The target is pyridoxamine 5'-phosphate oxidase.

Target sequence: MVVKLPKMKRPEVDKLLRDQFLCRIAFKGAEYPYIAPFQYVYLKERLYFHFTDYGRKMRLLENDNRVCVEIEQFHPDLREYHFVSLRGALTVVEDPQERAAVIRRMAEDGGAKLSPNFLAAHGLKREEGWSSFTPERPFVIVKLEPWEELGIKSP

Starting minibinder sequence: HSEWDRFERKAERLYDRARKNGDWRAKREFRKLFLEVLRKVDKKTGDDSVEVPESIYEKFIEAMRLS

Predicted structure:
Amino acid sequence: MVVKLPKMKRPEVDKLLRDQFLCRIAFKGAEYPYIAPFQYVYLKERLYFHFTDYGRKMRLLENDNRVCVEIEQFHPDLREYHFVSLRGALTVVEDPQERAAVIRRMAEDGGAKLSPNFLAAHGLKREEGWSSFTPERPFVIVKLEPWEELGIKSP
Amino acid sequence: HSEWDRFERKAERLYDRARKNGDWRAKREFRKLFLEVLRKVDKKTGDDSVEVPESIYEKFIEAMRLS
Repeated sequence: MVVKLPKMKRPEVDKLLRDQFLCRIAFKGAEYPYIAPFQYVYLKERLYFHFTDYGRKMRLLENDNRVCVEIEQFHPDLREYHFVSLRGALTVVEDPQERAAVIRRMAEDGGAKLSPNFLAAHGLKREEGWSSFTPERPFVIVKLEPWEELGIKSP
Repeated sequence: HSEWDRFERKAERLYDRARKNGDWRAKREFRKLFLEVLRKVDKKTGDDSVEVPESIYEKFIEAMRLS
């Protein structure tokens, strides 16, 4: 017996990317795959992330910048779910205007959607708040280059 | 069908490791491999859906429930 697993249409994928704010990124590892959660921003059909410059993530990218990004939304009993898998390369955002727009959007989304506990994931103290997540800080912003897309949803 | 047969052998070892060792990363690797096979099958057919053997689909659903 088989299950016919529906594919998401592009507008459905686009809506999921706009509506969610957390993802997981699977990096190519030396011995084992490394998977970690990230806040992301979806702007002009691109995904952006903040990476700490001291982390294992940056070392893995220097070795191989190809990744898989997973975004999901599901009902707890799984009667309805959407799951998107994107394969592509991560690169550091060098353009100052692009970088600043991403940082402002991350701060806005963080303040609206995430608890202060998420500030530590960005290298900020709870008391600093999301207002200190600004372009003047030396944050490393990374983008996912054009990707190979696969979206699936509940039958 | 041979794509899903190859997957099932690899996934079985990962799933057994996850059970014995409580290794949540093995469950993540299971999902990654599942998606790789879905991509291969999708490229061959190009339909609006991908056919998945029921037993493999059940393991995928179980893996999604973990957390």

Every structure and binding effect described here is a computational prediction, and none has been measured.

## Mutant 1: P53H

What happens when P53, in the binder's short strand, becomes histidine?

Predicted binding is sharply reduced. P53 only grazes the target's M1 and V2, and the mutant cannot be placed on the target with confidence. Proline restricts the backbone, so it may hold the shape of the strand, which pairs with the target's N-terminus. The starting design remains the reference, against which the next mutant is judged.

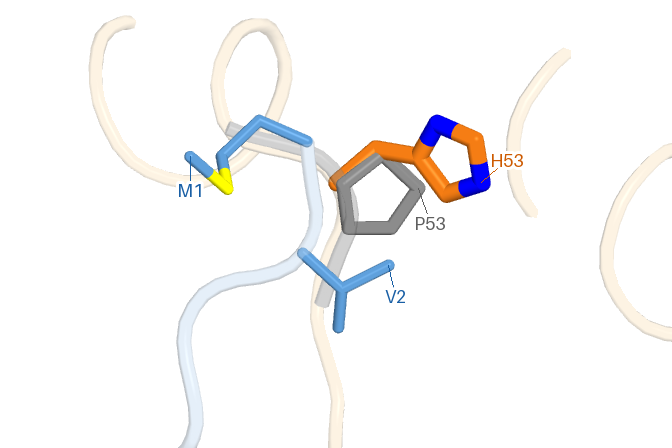
P53H near the target's M1 and V2, with the old side chain in gray, the new one in orange and target residues in blue. The close-ups each come from a single predicted structure, whose polar contacts are dashed; the discussion ignores those that don't recur across predictions.

## Mutant 2: K32F

How does the binder respond to K32F in helix 2?

This change is predicted to boost binding. The lysine has no lasting contact with the target, whereas phenylalanine settles against the target's R24, A26, I35, C68 and E70. The ring probably covers an unused nonpolar patch, to which the carbon stems of the charged residues contribute. This mutant becomes the reference.

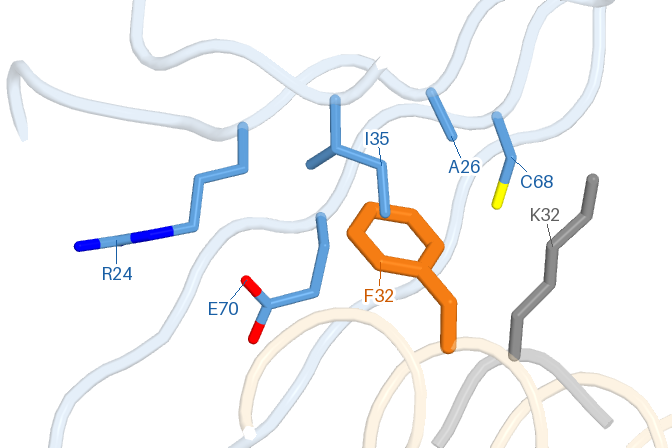
K32F with the target's R24, A26, I35, C68 and E70.

## Mutant 3: S2P

What does S2P do at the start of the binder's helix 1?

Predicted binding is reduced. Neither residue makes steady contact with the target, so direct contacts offer no explanation. Farther off, the binder's R39 gains a salt bridge to the target's E148 but loses its hold on L150 and the backbones of S85 and E148. The link to the proline is unclear, and S2 stays.

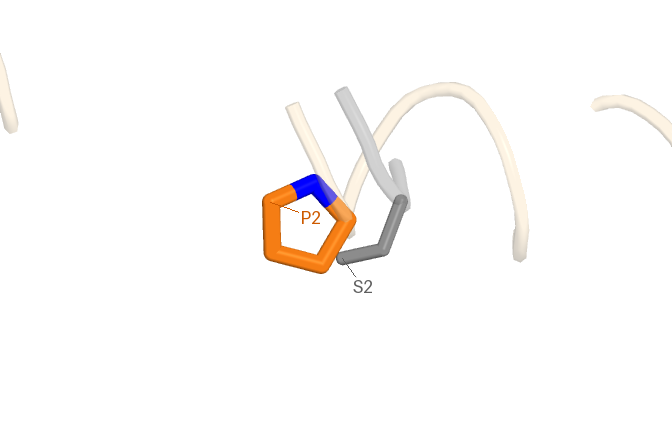
S2P, with no target residue close enough to be drawn.

## Mutant 4: R28D

What follows from reversing a charge in binder helix 2 with R28D?

Predicted binding is essentially unchanged. R28 lies against the target's I35 and the like-charged R24. Aspartate keeps the I35 contact and forms a salt bridge with R24. The charges now match better, but the cost of stripping water from them may cancel the gain. The reference keeps R28.

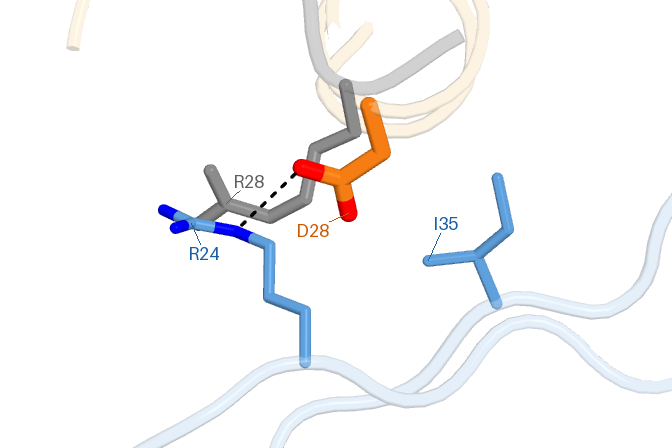
R28D beside the target's R24 and I35.

## Mutant 5: D42T

How does the binder fare with D42T, late in helix 2?

Predicted binding falls steeply. D42 rests against the target's K7 and forms a salt bridge with it, while neutral threonine only touches it. The binder's L38 and F60 also lose contact with the target's L5 and Y81, respectively. The charge pair probably anchors this end of the helix, and D42 is retained.

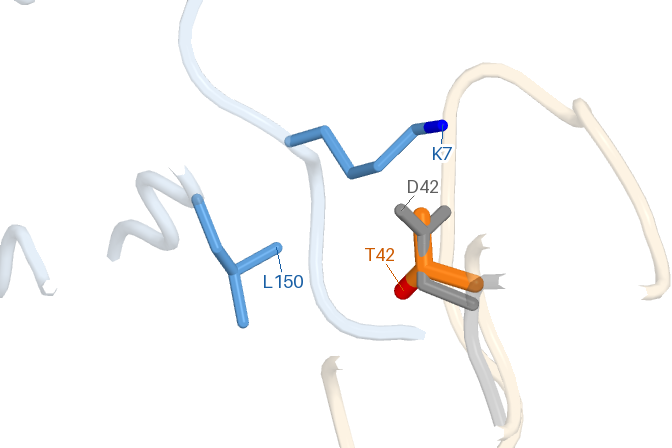
D42T with the target's K7 and L150.

## Mutant 6: F60Y and R65H

What is the effect of F60Y in binder helix 3 together with R65H in the tail?

The pair is predicted to diminish binding. F60 meets the target's Y81 and F83, but tyrosine retains only F83. Histidine at 65 sits more closely against the target's L78 than arginine does, while the binder's F32 loses the target's R24. The added hydroxyl may suit the aromatic patch poorly, though the two changes cannot be separated. Neither is kept.

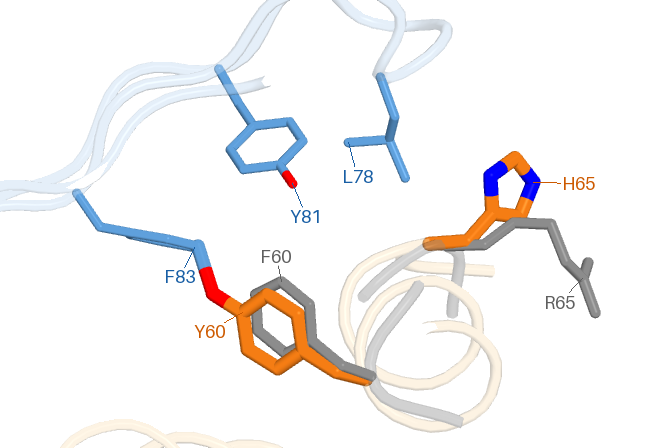
F60Y and R65H with the target's L78, Y81 and F83.

## Mutant 7: E54K and F60N

What if binder helix 3 carries both E54K and F60N?

Predicted binding is greatly reduced. Lysine at 54 preserves the backbone hydrogen bond to the target's M1 and the contact with V3, but no longer nestles against M1. Small, polar asparagine at 60 loses the target's Y81 and hardly reaches F83. Lost aromatic packing is a plausible cause, although the lysine may contribute. Both changes are dropped.

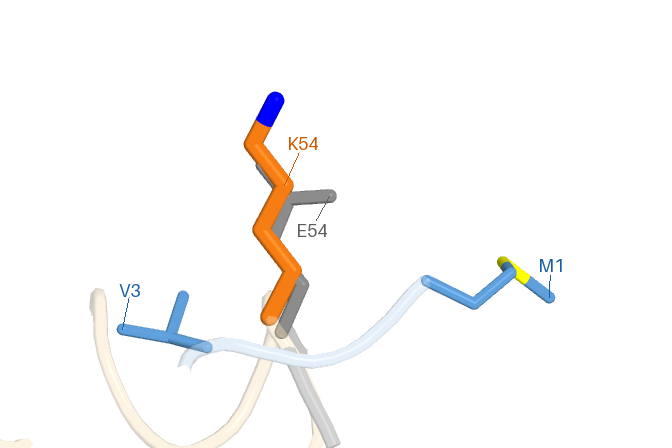
E54K with the target's M1 and V3.

## Mutant 8: L38I

What comes of the swap L38I in binder helix 2?

Predicted binding stays about level. Leucine touches the target's L5 and I152, and isoleucine touches L150 instead. One hydrophobic contact seems able to stand in for another on this part of the surface. The reference keeps L38.

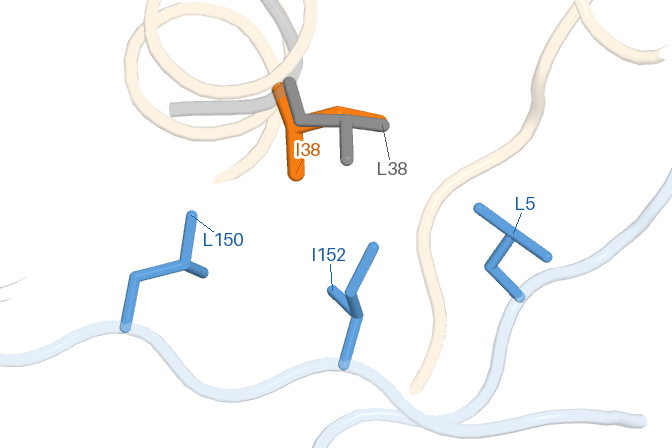
L38I among the target's L5, L150 and I152.

## Mutant 9: F34G

What does removing a side chain from binder helix 2 with F34G do?

It is predicted to diminish binding severely. F34 lies against the target's L5, and with glycine no reliable arrangement of the complex emerges. Glycine removes a large hydrophobic group and tends to destabilize helices, so the damage may extend to the binder's own fold. F34 stays.

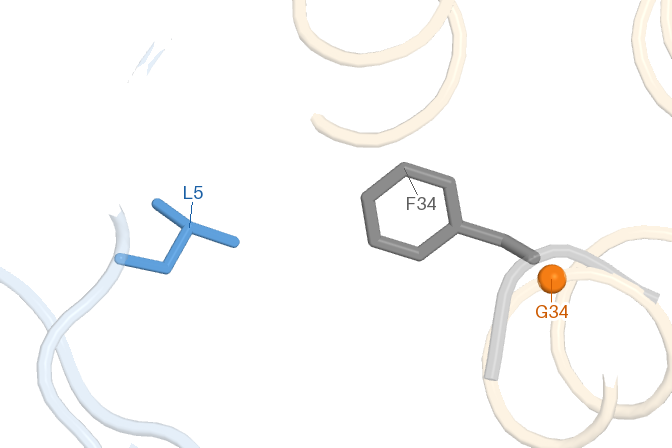
F34G near the target's L5.

## Mutant 10: V52I

How does the binder's strand respond to V52I?

Predicted binding is reduced. Both residues form a backbone hydrogen bond with the target's V3 and touch L5. However, the binder's F34 and L38 lose contact with that leucine, and its E51 loses the target's V2. The extra carbon may crowd a snug junction between strand and helix. Valine is retained.

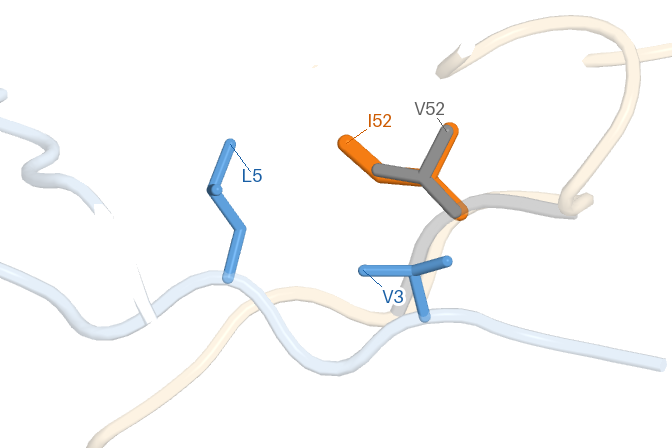
V52I with the target's V3 and L5.

## Mutant 11: F32V

What happens when F32V puts a smaller hydrophobic residue in binder helix 2?

Binding is predicted to diminish. Valine reaches only the target's I35, giving up the ring's contacts with R24, A26, C68 and E70. Being nonpolar is apparently not enough here, since the side chain must also span the patch. F32 stays.

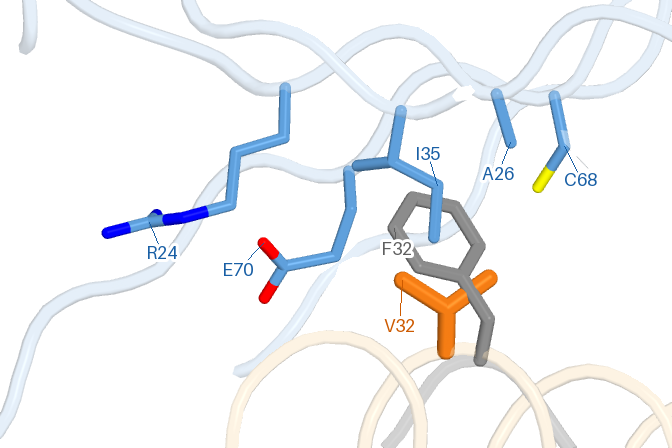
F32V with the target's R24, A26, I35, C68 and E70.

## Mutant 12: R28M and R39V

What results from replacing two arginines in binder helix 2 with R28M and R39V?

Predicted binding is improved. Methionine keeps the contacts with the target's R24 and I35 without a repelling charge. Valine likewise stays against the target's R87 and L150, giving up hydrogen bonds to S85 and E148 but removing a positive charge beside R87. The binder's F32, L35 and Y57 gain contacts with the target's I25, E70 and Y81, respectively. Its F34 and L38 lose the target's L5, so those contacts are evidently not essential in themselves.

Nonpolar packing without repulsion is a likely explanation, but neither change is tested alone. Both enter the new reference.

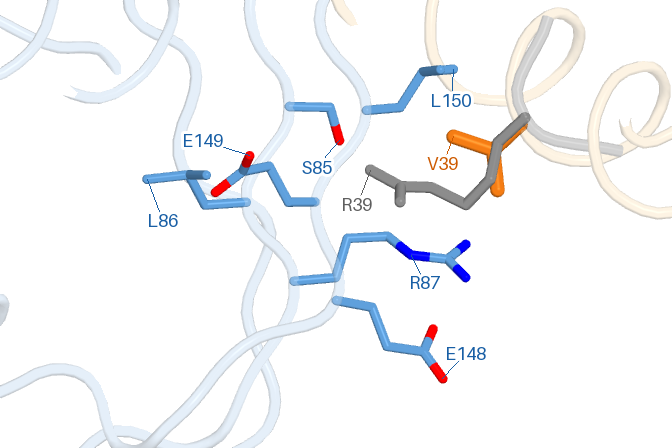
R39V with the target's S85, R87, E148 and L150.

## Mutant 13: Y57H

What is the effect of Y57H in binder helix 3?

The change is predicted to boost binding. Histidine preserves tyrosine's contacts with the target's V3 and L5 and its hydrogen bond to Y81, though it no longer leans against Y81. Elsewhere, the binder's R31 gains packing with the target's R24 and a salt bridge to E70, and F34 meets the target's F83, while M64 loses the target's L78. The smaller ring may let the helices settle more favorably. This mutant is now the reference.

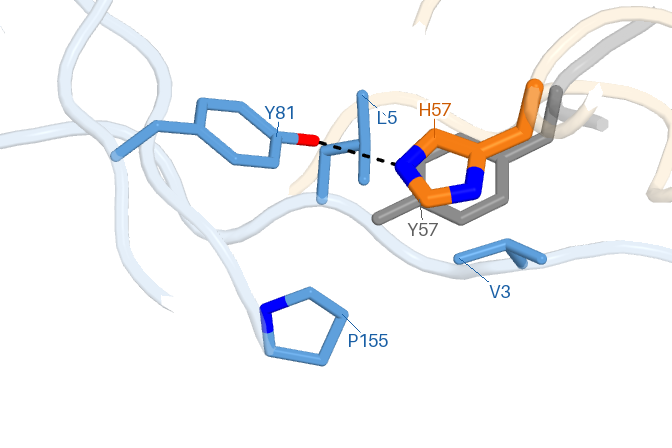
Y57H with the target's V3, L5, Y81 and P155.

## Mutant 14: E54A

What does E54A do on its own at the start of binder helix 3?

Predicted binding is much the same. Alanine loses the target's V3 but still touches M1 and keeps the backbone hydrogen bond to it, which needs no particular side chain. This makes F60N the likelier cause of the loss in mutant 7, though lysine could do harm where alanine does not. E54 is retained.

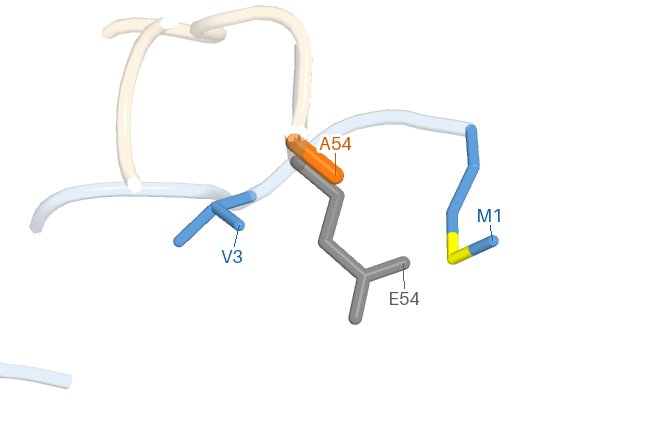
E54A with the target's M1 and V3.

## Mutant 15: E36D

How does shortening an acidic side chain in binder helix 2 with E36D turn out?

Predicted binding is effectively unchanged. Glutamate has no persistent target contact, and aspartate only brushes the target's R87. The charge is conserved and the position seems peripheral. The reference keeps E36.

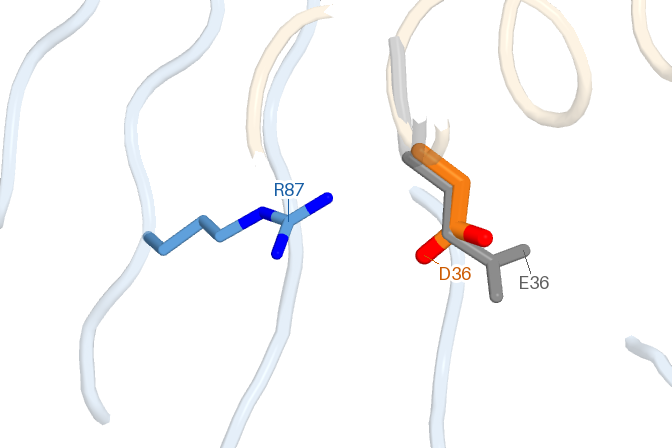
E36D near the target's R87.

## Mutant 16: F32M and S49T

What happens with F32M in binder helix 2 and S49T in its strand?

Together they are predicted to diminish binding. Methionine keeps the target's R24, A26, I35 and E70 but loses I25 and C68, and the binder's R31 no longer rests against R24. Threonine at 49 keeps the target's K4 and adds L5. Poorer coverage at 32 would fit the valine result, although a cost from S49T cannot be excluded. Neither change is kept.

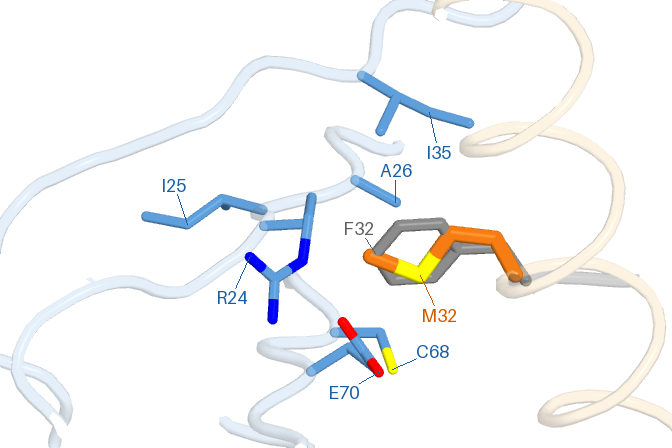
F32M with the target's R24, I25, A26, I35, C68 and E70.

## What this target wants from a binder

The best design is mutant 13, which carries R28M, K32F, R39V and Y57H. Its predicted binding is greatly improved over the start, and its interface is modelled with confidence.

Final sequence: HSEWDRFERKAERLYDRARKNGDWRAKMEFRFLFLEVLVKVDKKTGDDSVEVPESIHEKFIEAMRLS

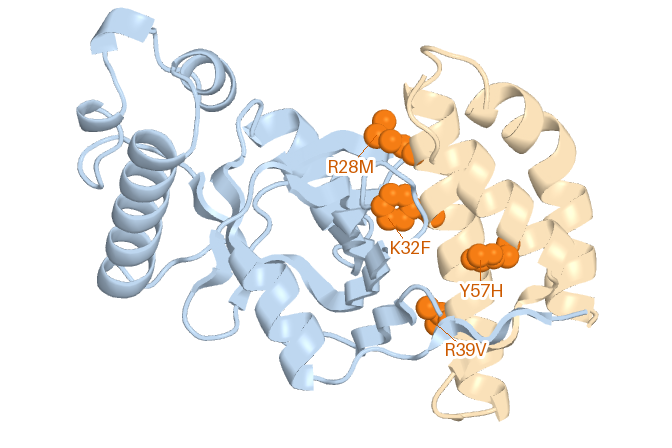
The final complex, with the target in pale blue, the binder in pale orange and the side chains that differ from the start as orange spheres.

Along binder helix 2, the predictions favor a broad aromatic side chain at 32, covering the target's patch around A26, I35 and C68. Phenylalanine does better there than lysine or valine. They also favor methionine at 28 and valine at 39, taken as a pair, over arginines that face the target's R24 and R87. An acidic D42 should pair with the target's K7, and F34 should remain, with leucine or isoleucine at 38. The binder's R31 and K43 form salt bridges with the target's E70 and E72 and with E148, respectively, though neither position is varied.

In the binder's strand, the predictions favor keeping the backbone pairing of V50 and V52 with the target's L5 and V3, with valine rather than isoleucine at 52 and proline at 53. In helix 3, they favor histidine at 57, hydrogen bonded to the target's Y81. Phenylalanine appears to suit 60, against the target's F74, Y81 and F83, although it is only replaced alongside other changes.

The changes to avoid most, by these predictions, are P53H, D42T, F34G and the E54K and F60N pair, while S2P is unfavorable for less clear reasons. Binder positions 36 and 54 tolerate aspartate and alanine, respectively, and adding a salt bridge, as R28D does, need not improve predicted binding.